# Changing a minibinder against a DUF6292 protein

The target is a DUF6292 domain-containing protein from Amycolatopsis.

Target sequence: MDIYGWDAAESALQAYVAVVADALGVPPESTCAMTGRPASAYIALDERLPGFPDRDLALIWEDTQGWAAAIETHSGEDVIVVAYLGREVVPAPREVVAFLRDLLADAQPGQLEPPNFPRCPDLTERLGRHGHTGSHQSMTTRSPS

Starting binder sequence: MSPLRNRIISPDGTVYELPPAVKIGDDYSIVFEDSNGRVYYIIPKSSLGARRVLDEESLTKRIRDILRDILEILEKRGVDEEFIEEIRRILR

In silico complex, binder last:
């Protein structure tokens, strides 16, 4: 196993989720990203869906199903998926923002059935592309942190 | 290919049958369809981080907890009382 390979994948996922969360107006402490099997992410939202006003709302991501909107069970151990974004596994951050906007407007975006995206051998590269998309008017090198 | 099943087998061999509208997949996701045709997919948060492997005993407890959440949602929506009674019977 190439140790640089898994570090790069984790960094790419964390960066992608941070760009998506920033586009949603969500602080970093409300997000979590993990590169296990499956690679996954969670963004806790302050908004609530009109149909589920008593339940916390989240956006979740998984490497074969992509983004989904979900409400939490009372125990907090499970989420109940309301809709999957669909289309592709790593959409541009603006597509995730539009998905949430449409959900909050009760427009029923996305799809009810989970997508079955094939596992992507270039997932790290695809995750990295949206860092460039989110800052497309600036071709600056990033400071190491 | 995620085959759905309508029963849970506890480690001691006890078989729990799920209501007709409730199915469970090999990945322990749960699919529930209400009387209006709306489908819900229920995913354990542990599977989103790959930290724990669910066993059948933990799954039985989890499903009972989830059925309580489903019951609350259905009662607020005024869904078919027969279906609600079936869930209540399972939860006794």
């Amino acid at each position: 196993m190439d140790i640089y390979g898994w570090d790069a994948a984790e960094s790419a996922l964390q960066a992608y989720v941070a760009v998506v969360a920033d586009a949603l107006g969500v602080p970093p402490e409300s997000t979590c990203a993990m590169t296990g099997r499956p690679a996954s992410a969670y963004i806790a939202l302050d908004e609530r869906l009109p149909g589920f006003p008593d339940r916390d709302l989240a956006l979740i991501w998984e490497d074969t199903q992509g983004w989904a909107a979900a409400i939490e069970t009372h125990s907090g151990e499970d989420v109940i998926v309301v809709a999957y974004l669909g289309r592709e596994v790593v959409p541009a951050p603006r597509e995730v923002v539009a998905f949430l906007r449409d959900l909050l407007a009760d427009a029923q975006p996305g799809q009810l059935e989970p997508p079955n995206f094939p596992r992507c051998p270039d997932l790290t590269e695809r995750l990295g592309r949206h860092g460039h998309t989110g800052s497309h008017q600036s071709m600056t090198t990033r400071s190491p942190s | 290919m995620s085959p759905l099943r309508n029963r849970i087998i506890s480690p001691d061999g006890t078989v729990y049958e799920l209501p007709p509208a409730v199915k469970i997949g090999d990945d322990y996701s749960i699919v529930f369809e209400d009387s209006n045709g709306r489908v819900y997919y229920i995913i354990p948060k542990s599977s989103l981080g790959a930290r724990r492997v669910l066993d059948e005993e933990s799954l039985t407890k989890r499903i009972r907890d989830i059925l309580r959440d489903i019951l609350e949602i259905l009662e607020k929506r005024g869904v078919d009382e027969e279906f609600i009674e079936e869930i209540r019977r399972i939860l006794r």

All structures and binding outcomes here come from computer prediction, and none has been measured.

## Glutamate in place of Ile42, tyrosine in place of Leu48

Q: The binder's strand residue Ile42 rests against target Asp78 and Ile80. Its loop residue Leu48 lies against target Tyr42 and Ile60, with a backbone hydrogen bond to Ser40. How do glutamate and tyrosine fare here?

A: Predicted affinity decreases, and no reliable binding position emerges. Glutamate may be repelled by target Asp78, or tyrosine may crowd the leucine's site. The starting design remains the running best.

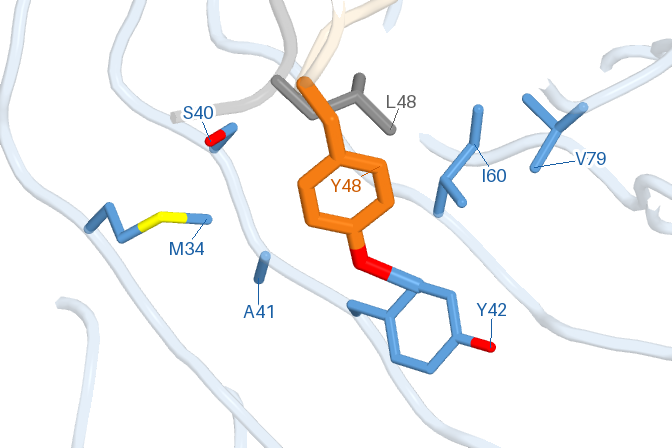
Tyrosine in place of binder Leu48 near target Tyr42 and Ile60, with the old side chain gray, the new one orange and target residues blue. Here and below, any dashes link polar atoms that lie close in one sampled model; some don't hold up in repeat predictions, and the text doesn't count them.

## Arginine in place of Pro44, histidine in place of Lys45, tyrosine in place of Ser46, tryptophan in place of Gly49

Q: Binder Lys45, in a loop, lies against target Tyr42 and Glu77 through Val79, forms a salt bridge with Glu72, and hydrogen-bonds to the Gly76 and Glu77 backbones. The other three residues only graze the target. What follows from replacing all four?

A: The result is a large predicted loss, with no dependable pose. Losing the well-connected lysine is a plausible cause, though the three bulky additions could also distort the loop.

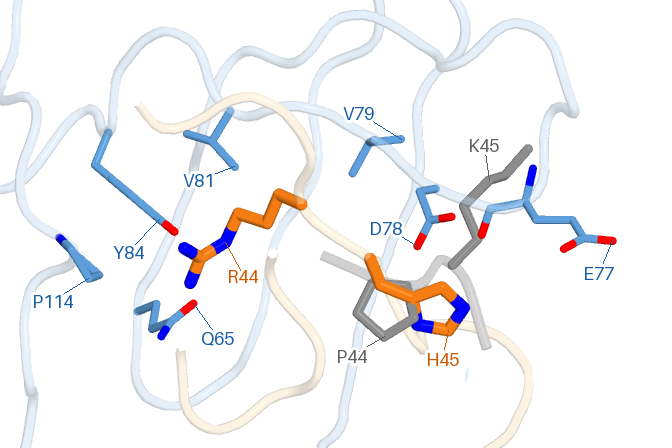
Histidine in place of binder Lys45 and arginine in place of Pro44, overlaid on the earlier pose near target Glu77, Asp78 and Val79.

## Lysine in place of Ser47

Q: Binder Ser47, in the same loop, just brushes target Pro38. What does a lysine do here?

A: It is predicted to stabilize the complex, and this variant becomes the running best. Lys47 forms a salt bridge with target Glu62, probably because its long, positive side chain reaches a charge that serine cannot.

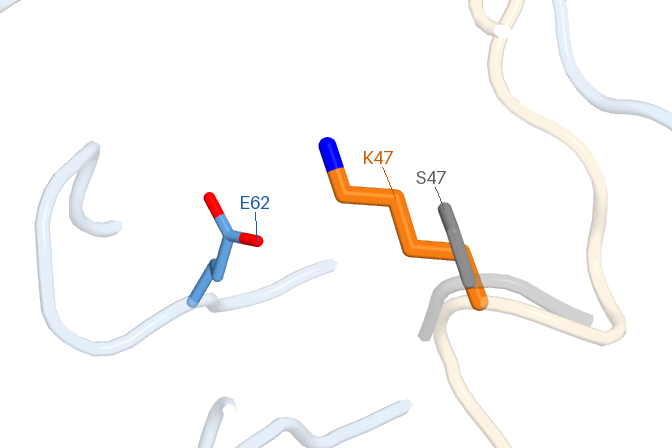
Lysine in place of binder Ser47, with target Glu62.

## Arginine in place of Tyr41, glycine in place of Lys47

Q: Binder Tyr41 pairs its strand backbone with target Val81, rests on Val81 and Pro114, and hydrogen-bonds to Glu113. Binder Lys47 bridges to target Glu62. What happens with arginine and glycine?

A: Predicted affinity is about level, and neither change is kept. The pose shifts: Arg41 retains the backbone bond and Pro114 contact, Gly47 has no lasting contact, and binder Arg62 stops packing against target Asp78. The two changes may offset each other.

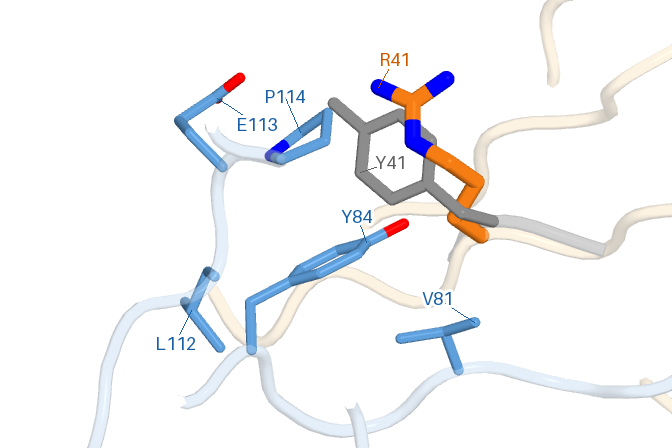
Arginine in place of binder Tyr41, near target Val81, Glu113 and Pro114.

## Glutamate in place of Arg62

Q: The binder's helix residue Arg62 lies against target Asp78 and forms a salt bridge with it. How does reversing its charge play out?

A: Predicted affinity decreases sharply, and the binder's placement becomes uncertain. Glutamate probably turns attraction to the target's acidic loop and strand into repulsion.

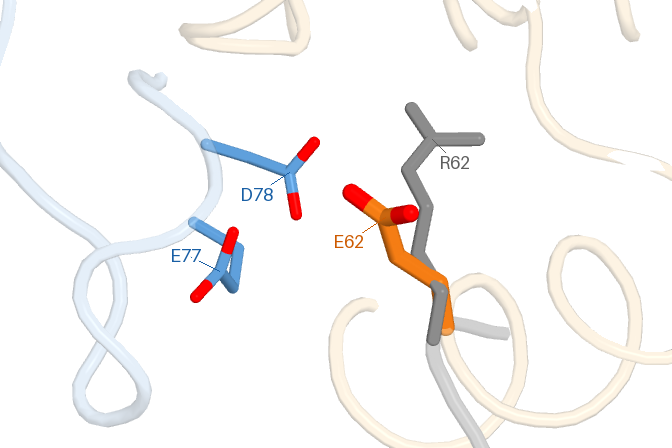
Glutamate in place of binder Arg62, with target Glu77 and Asp78.

## Tyrosine in place of Lys45, glycine in place of Asp65

Q: Binder Lys45 bridges to target Glu72 and contacts Tyr42 and Gly76 through Val79. Binder Asp65, in the helix, has no lasting target contact. What do tyrosine and glycine bring?

A: They bring a large predicted loss. Tyr45 still meets target Tyr42 and Glu77 but lacks the salt bridge and the Gly76 hydrogen bond. Binder Ile43, Arg62 and Glu72 lose packing, although Ile73 gains target Ile80. A neutral ring probably suits this acidic site poorly, but Gly65, still without contacts, may also weaken the helix.

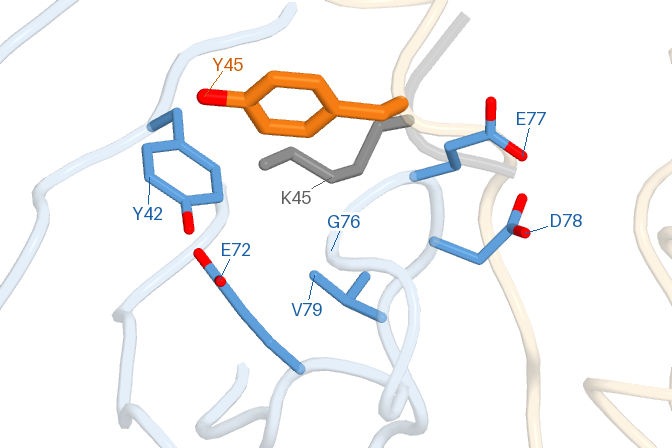
Tyrosine in place of binder Lys45, near target Tyr42, Glu72 and Glu77.

## Leucine in place of Ile43

Q: Binder Ile43 pairs its strand backbone with target Val79 and leans on Val81. Does its isomer behave differently?

A: Predicted affinity barely moves, so isoleucine stays. Leucine makes the same contacts, suggesting that either hydrophobic shape fits.

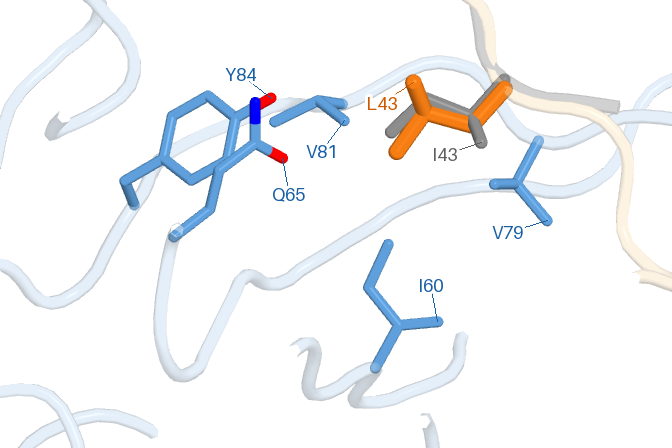
Leucine in place of binder Ile43, near target Val79 and Val81.

## Alanine in place of Lys47

Q: Binder Lys47 holds a salt bridge to target Glu62. What is the effect of trimming it to alanine?

A: The change is predicted to destabilize the complex and is dropped. Ala47 only skims target Ser40, and binder Asp65 now sits near the like-charged target Glu77. The missing bridge probably matters in this setting.

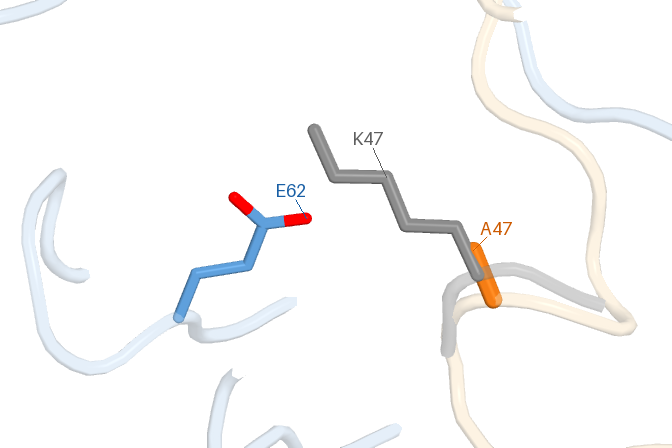
Alanine in place of binder Lys47, with target Glu62.

## Lysine in place of Pro3, glutamate in place of Gly25, arginine in place of Tyr41, serine in place of Leu54

Q: Of these binder residues, only Tyr41 steadily touches the target, at Val81, Glu113 and Pro114. How do the four changes fare together?

A: They yield a predicted gain, and all enter the running best. Arg41 keeps the backbone bond to target Val81, adds a salt bridge to Glu62 and hydrogen-bonds to Gln65. The other three still make no steady contact. Arginine is the likeliest contributor, but this variant does not isolate it.

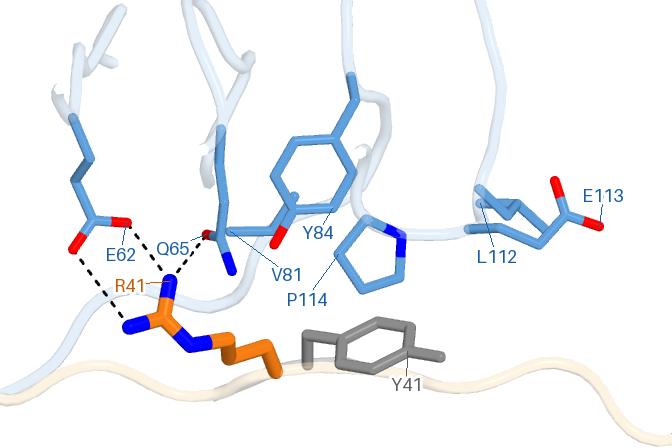
Arginine in place of binder Tyr41, near target Glu62, Gln65 and Val81.

## Methionine in place of Lys47

Q: Binder Lys47 now shares target Glu62 with binder Arg41. What happens with a long but uncharged methionine at 47?

A: Predicted affinity holds roughly steady, and lysine is retained. Met47 loses the bridge and only grazes target Pro38 and Ser40. Arg41 may now satisfy Glu62 by itself, or methionine's length may offer something alanine's did not.

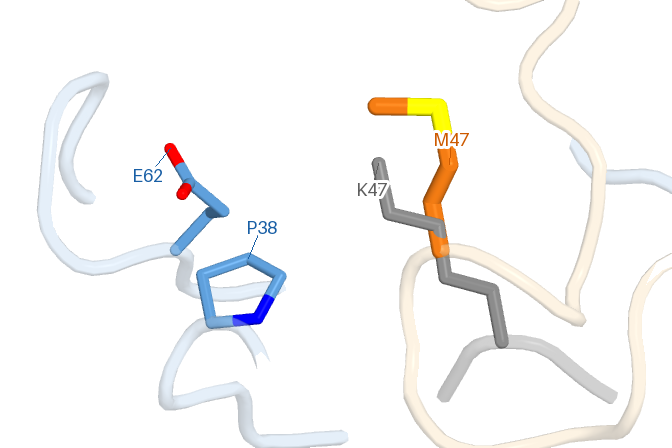
Methionine in place of binder Lys47, with target Pro38 and Glu62.

## Tryptophan in place of Arg38, histidine in place of Arg41, histidine in place of Asp65, tyrosine in place of Asp69

Q: On the binder's strand, Arg38 rests on target Leu112, and Arg41 bonds to Glu62, Gln65 and Val81. On its helix, Asp65 brushes target Ser75, while Asp69 bridges to Arg55 and contacts Thr73 and His74. What do four ring side chains do?

A: They are predicted to destabilize the complex severely, leaving no trustworthy pose. Removing salt bridges from both strand and helix may be responsible, but no single change can be blamed.

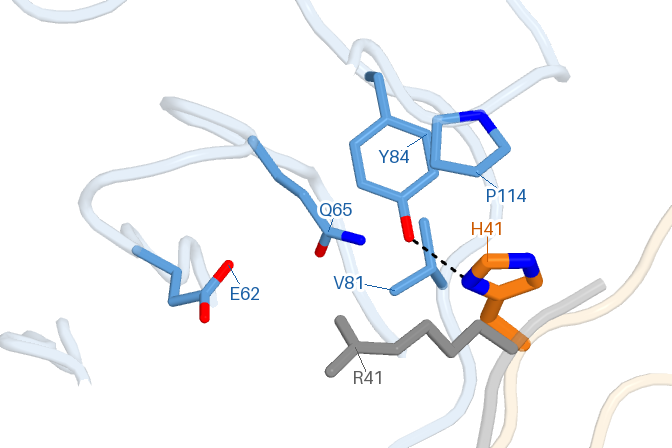
Histidine in place of binder Arg41, near target Glu62, Gln65 and Val81.

## Glutamine in place of Val39, aspartate in place of Tyr40

Q: The binder's strand residues Val39 and Tyr40 lightly touch target Leu112 and Val81, respectively. How does this more polar pair fare?

A: Predicted affinity increases, making this the running best. Gln39 has no steady contact and Asp40 only grazes target Ile80, so their own contacts do not explain the gain. Elsewhere, binder Arg41 settles on target Pro114 and binder Ala50 on target Tyr42. However, binder Glu57 nears the like-charged target Glu77, and binder Arg62 loses packing on target Asp78.

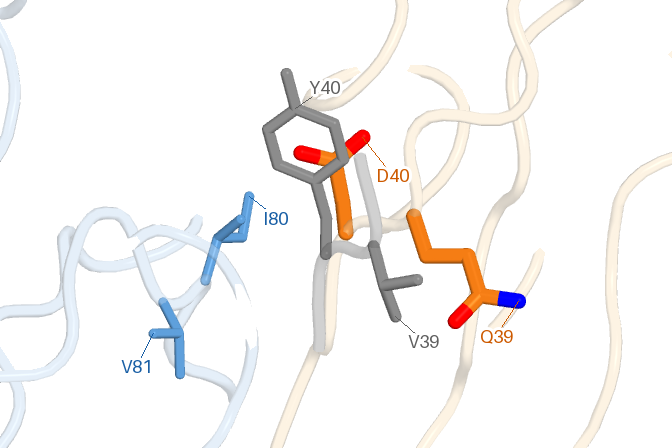
Aspartate in place of binder Tyr40 and glutamine in place of Val39, with target Ile80 and Val81.

## Tyrosine in place of Arg41, serine in place of Lys45, glycine in place of Lys47, serine in place of Glu57

Q: Binder Arg41 meets target Val81 and Pro114, and the two lysines bridge to target Glu72 and Glu62. Binder Glu57, in a loop, lies near target Glu77. What comes of neutralizing all four?

A: A large predicted loss follows, with no credible placement. Any relief from repulsion at binder position 57 is probably outweighed by removing three positive charges, particularly Lys45.

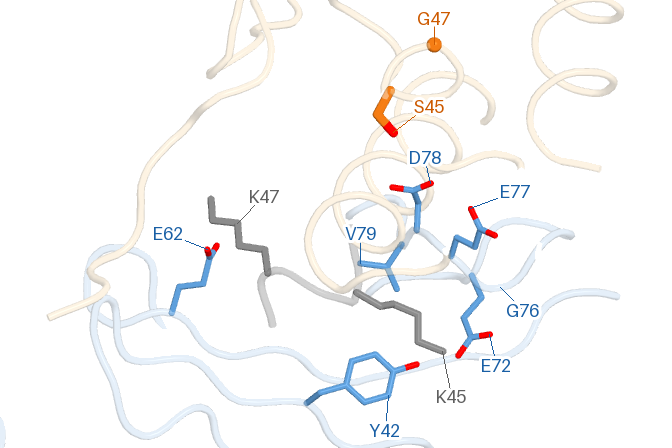
Serine in place of binder Lys45 and glycine in place of Lys47, overlaid on the earlier pose near target Glu62 and Glu72.

## Asparagine in place of Arg38, tryptophan in place of Arg41, methionine in place of Arg51, valine in place of Ile70

Q: Binder Arg38 and Arg41 rest on target Leu112 and Pro114, and Arg41 also pairs with Val81. The binder's loop residue Arg51 bridges to target Glu77, while its helix residue Ile70 brushes Ile80. How does this combination fare?

A: Predicted affinity decreases steeply, and the pose is unresolved. Losing three arginines may weaken attraction to this acidic surface, though their individual shares are unknown.

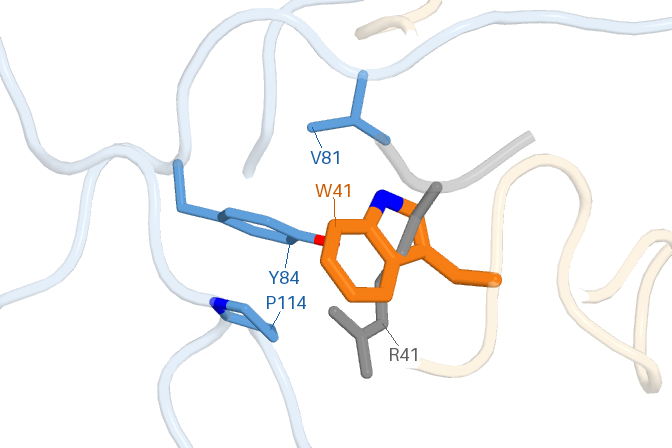
Tryptophan in place of binder Arg41, overlaid on the earlier pose near target Val81, Tyr84 and Pro114.

## Glutamate in place of Arg77

Q: Binder Arg77 sits in the helix with no steady target contact. What does a charge reversal do there?

A: It causes a large predicted loss. The glutamate makes no contact either, and binder Ile73 comes away from target Ile80. Contacts explain little here; longer-range repulsion or a disturbed helix is possible.

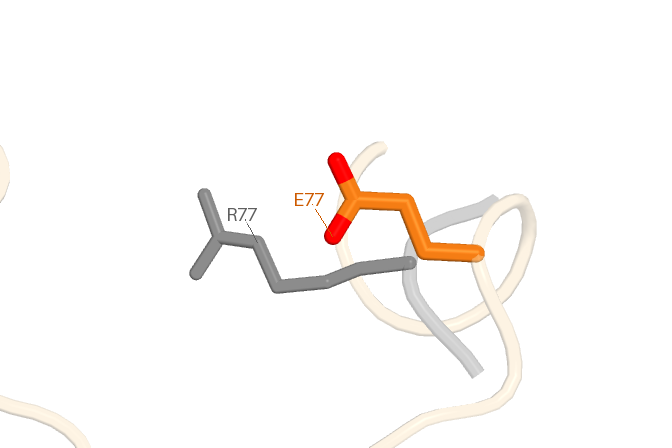
Glutamate in place of binder Arg77, with no target residue near enough to draw.

## Arginine in place of Lys45, phenylalanine in place of Leu48, tryptophan in place of Arg51, alanine in place of Arg62

Q: Binder Lys45, Arg51 and Arg62 bridge to target Glu72, Glu77 and Asp78, respectively. Binder Leu48 lies against target Tyr42 and Ile60. What is the combined effect?

A: The variant is predicted to destabilize the complex greatly, and no convincing pose is found. Two bridging charges disappear, and larger side chains may crowd the loop. Whether arginine alone could serve at 45 remains open.

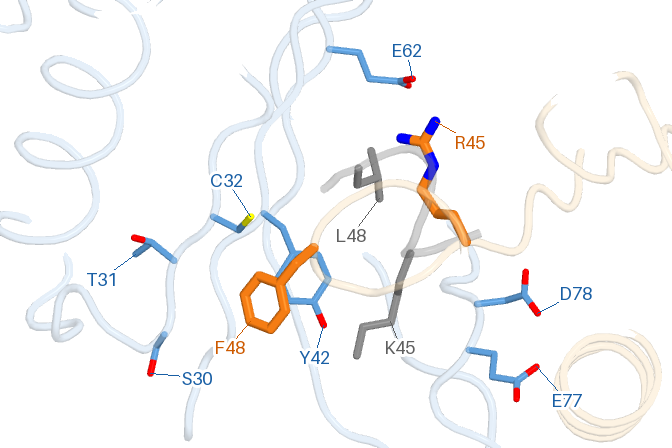
Arginine in place of binder Lys45 and phenylalanine in place of Leu48, overlaid on the earlier pose near target Tyr42, Glu77 and Asp78.

## Valine in place of Ala50, glutamate in place of Arg77

Q: The binder's loop residue Ala50 rests on target Tyr42, while its Arg77 has no lasting contact. How does valine fare alongside this charge reversal?

A: Predicted affinity decreases markedly. The pose shifts, and neither new residue steadily touches the target. Binder Lys45 loses packing on target Glu72, and binder Arg51 lets go of target Glu77. The reversal alone already gave a large predicted loss, so valine's role is unclear.

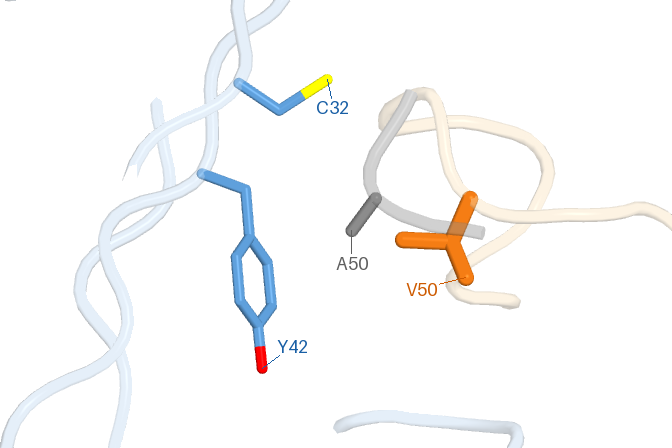
Valine in place of binder Ala50, with target Cys32 and Tyr42.

## The final design

The overall best is the variant that introduced Gln39 and Asp40, and it also carries Lys3, Glu25, Arg41, Lys47 and Ser54. It shows a large predicted gain over the start, with a confidently modelled interface.

Final binder sequence: MSKLRNRIISPDGTVYELPPAVKIEDDYSIVFEDSNGRQDRIIPKSKLGARRVSDEESLTKRIRDILRDILEILEKRGVDEEFIEEIRRILR

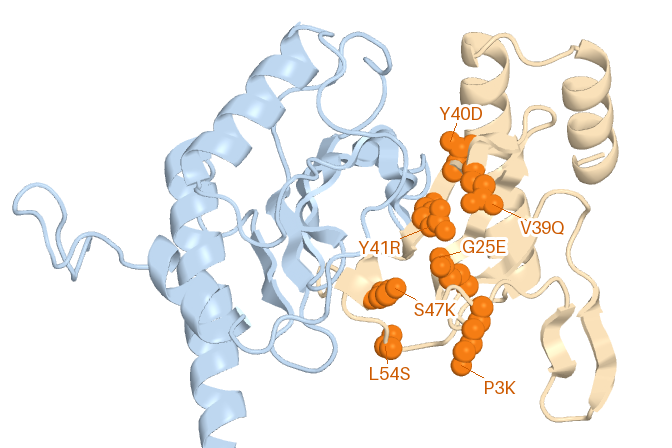
The final complex, with the target pale blue, the binder pale orange and side chains that differ from the start as orange spheres.

## What this target wants from a binder

The predictions favor a binder strand whose backbone pairs with target Val81 and Val79 through positions 41 and 43. Binder position 43 accepts isoleucine or leucine, while polar residues suit 39 and 40 as a pair. The final model also has hydrophobic binder residues on target surfaces: Ile42 and Ile73 on Ile80, and Leu48 and Ala50 on Tyr42.

Around the strand, the predictions favor long, positive side chains facing acidic ones. Binder Lys45 meets target Glu72, Arg51 meets Glu77, and Arg62 meets Asp78. Binder Lys47 meets target Glu62, although methionine is tolerated there with Arg41 present. The charges run the other way at target Arg55, which pairs with binder Asp69 and Glu72.

The clearest things to avoid are glutamate at binder position 62 or 77, each a large predicted loss by itself. Replacing Lys45 or putting an aromatic ring at 48 also looks risky, though both were tried only alongside other changes.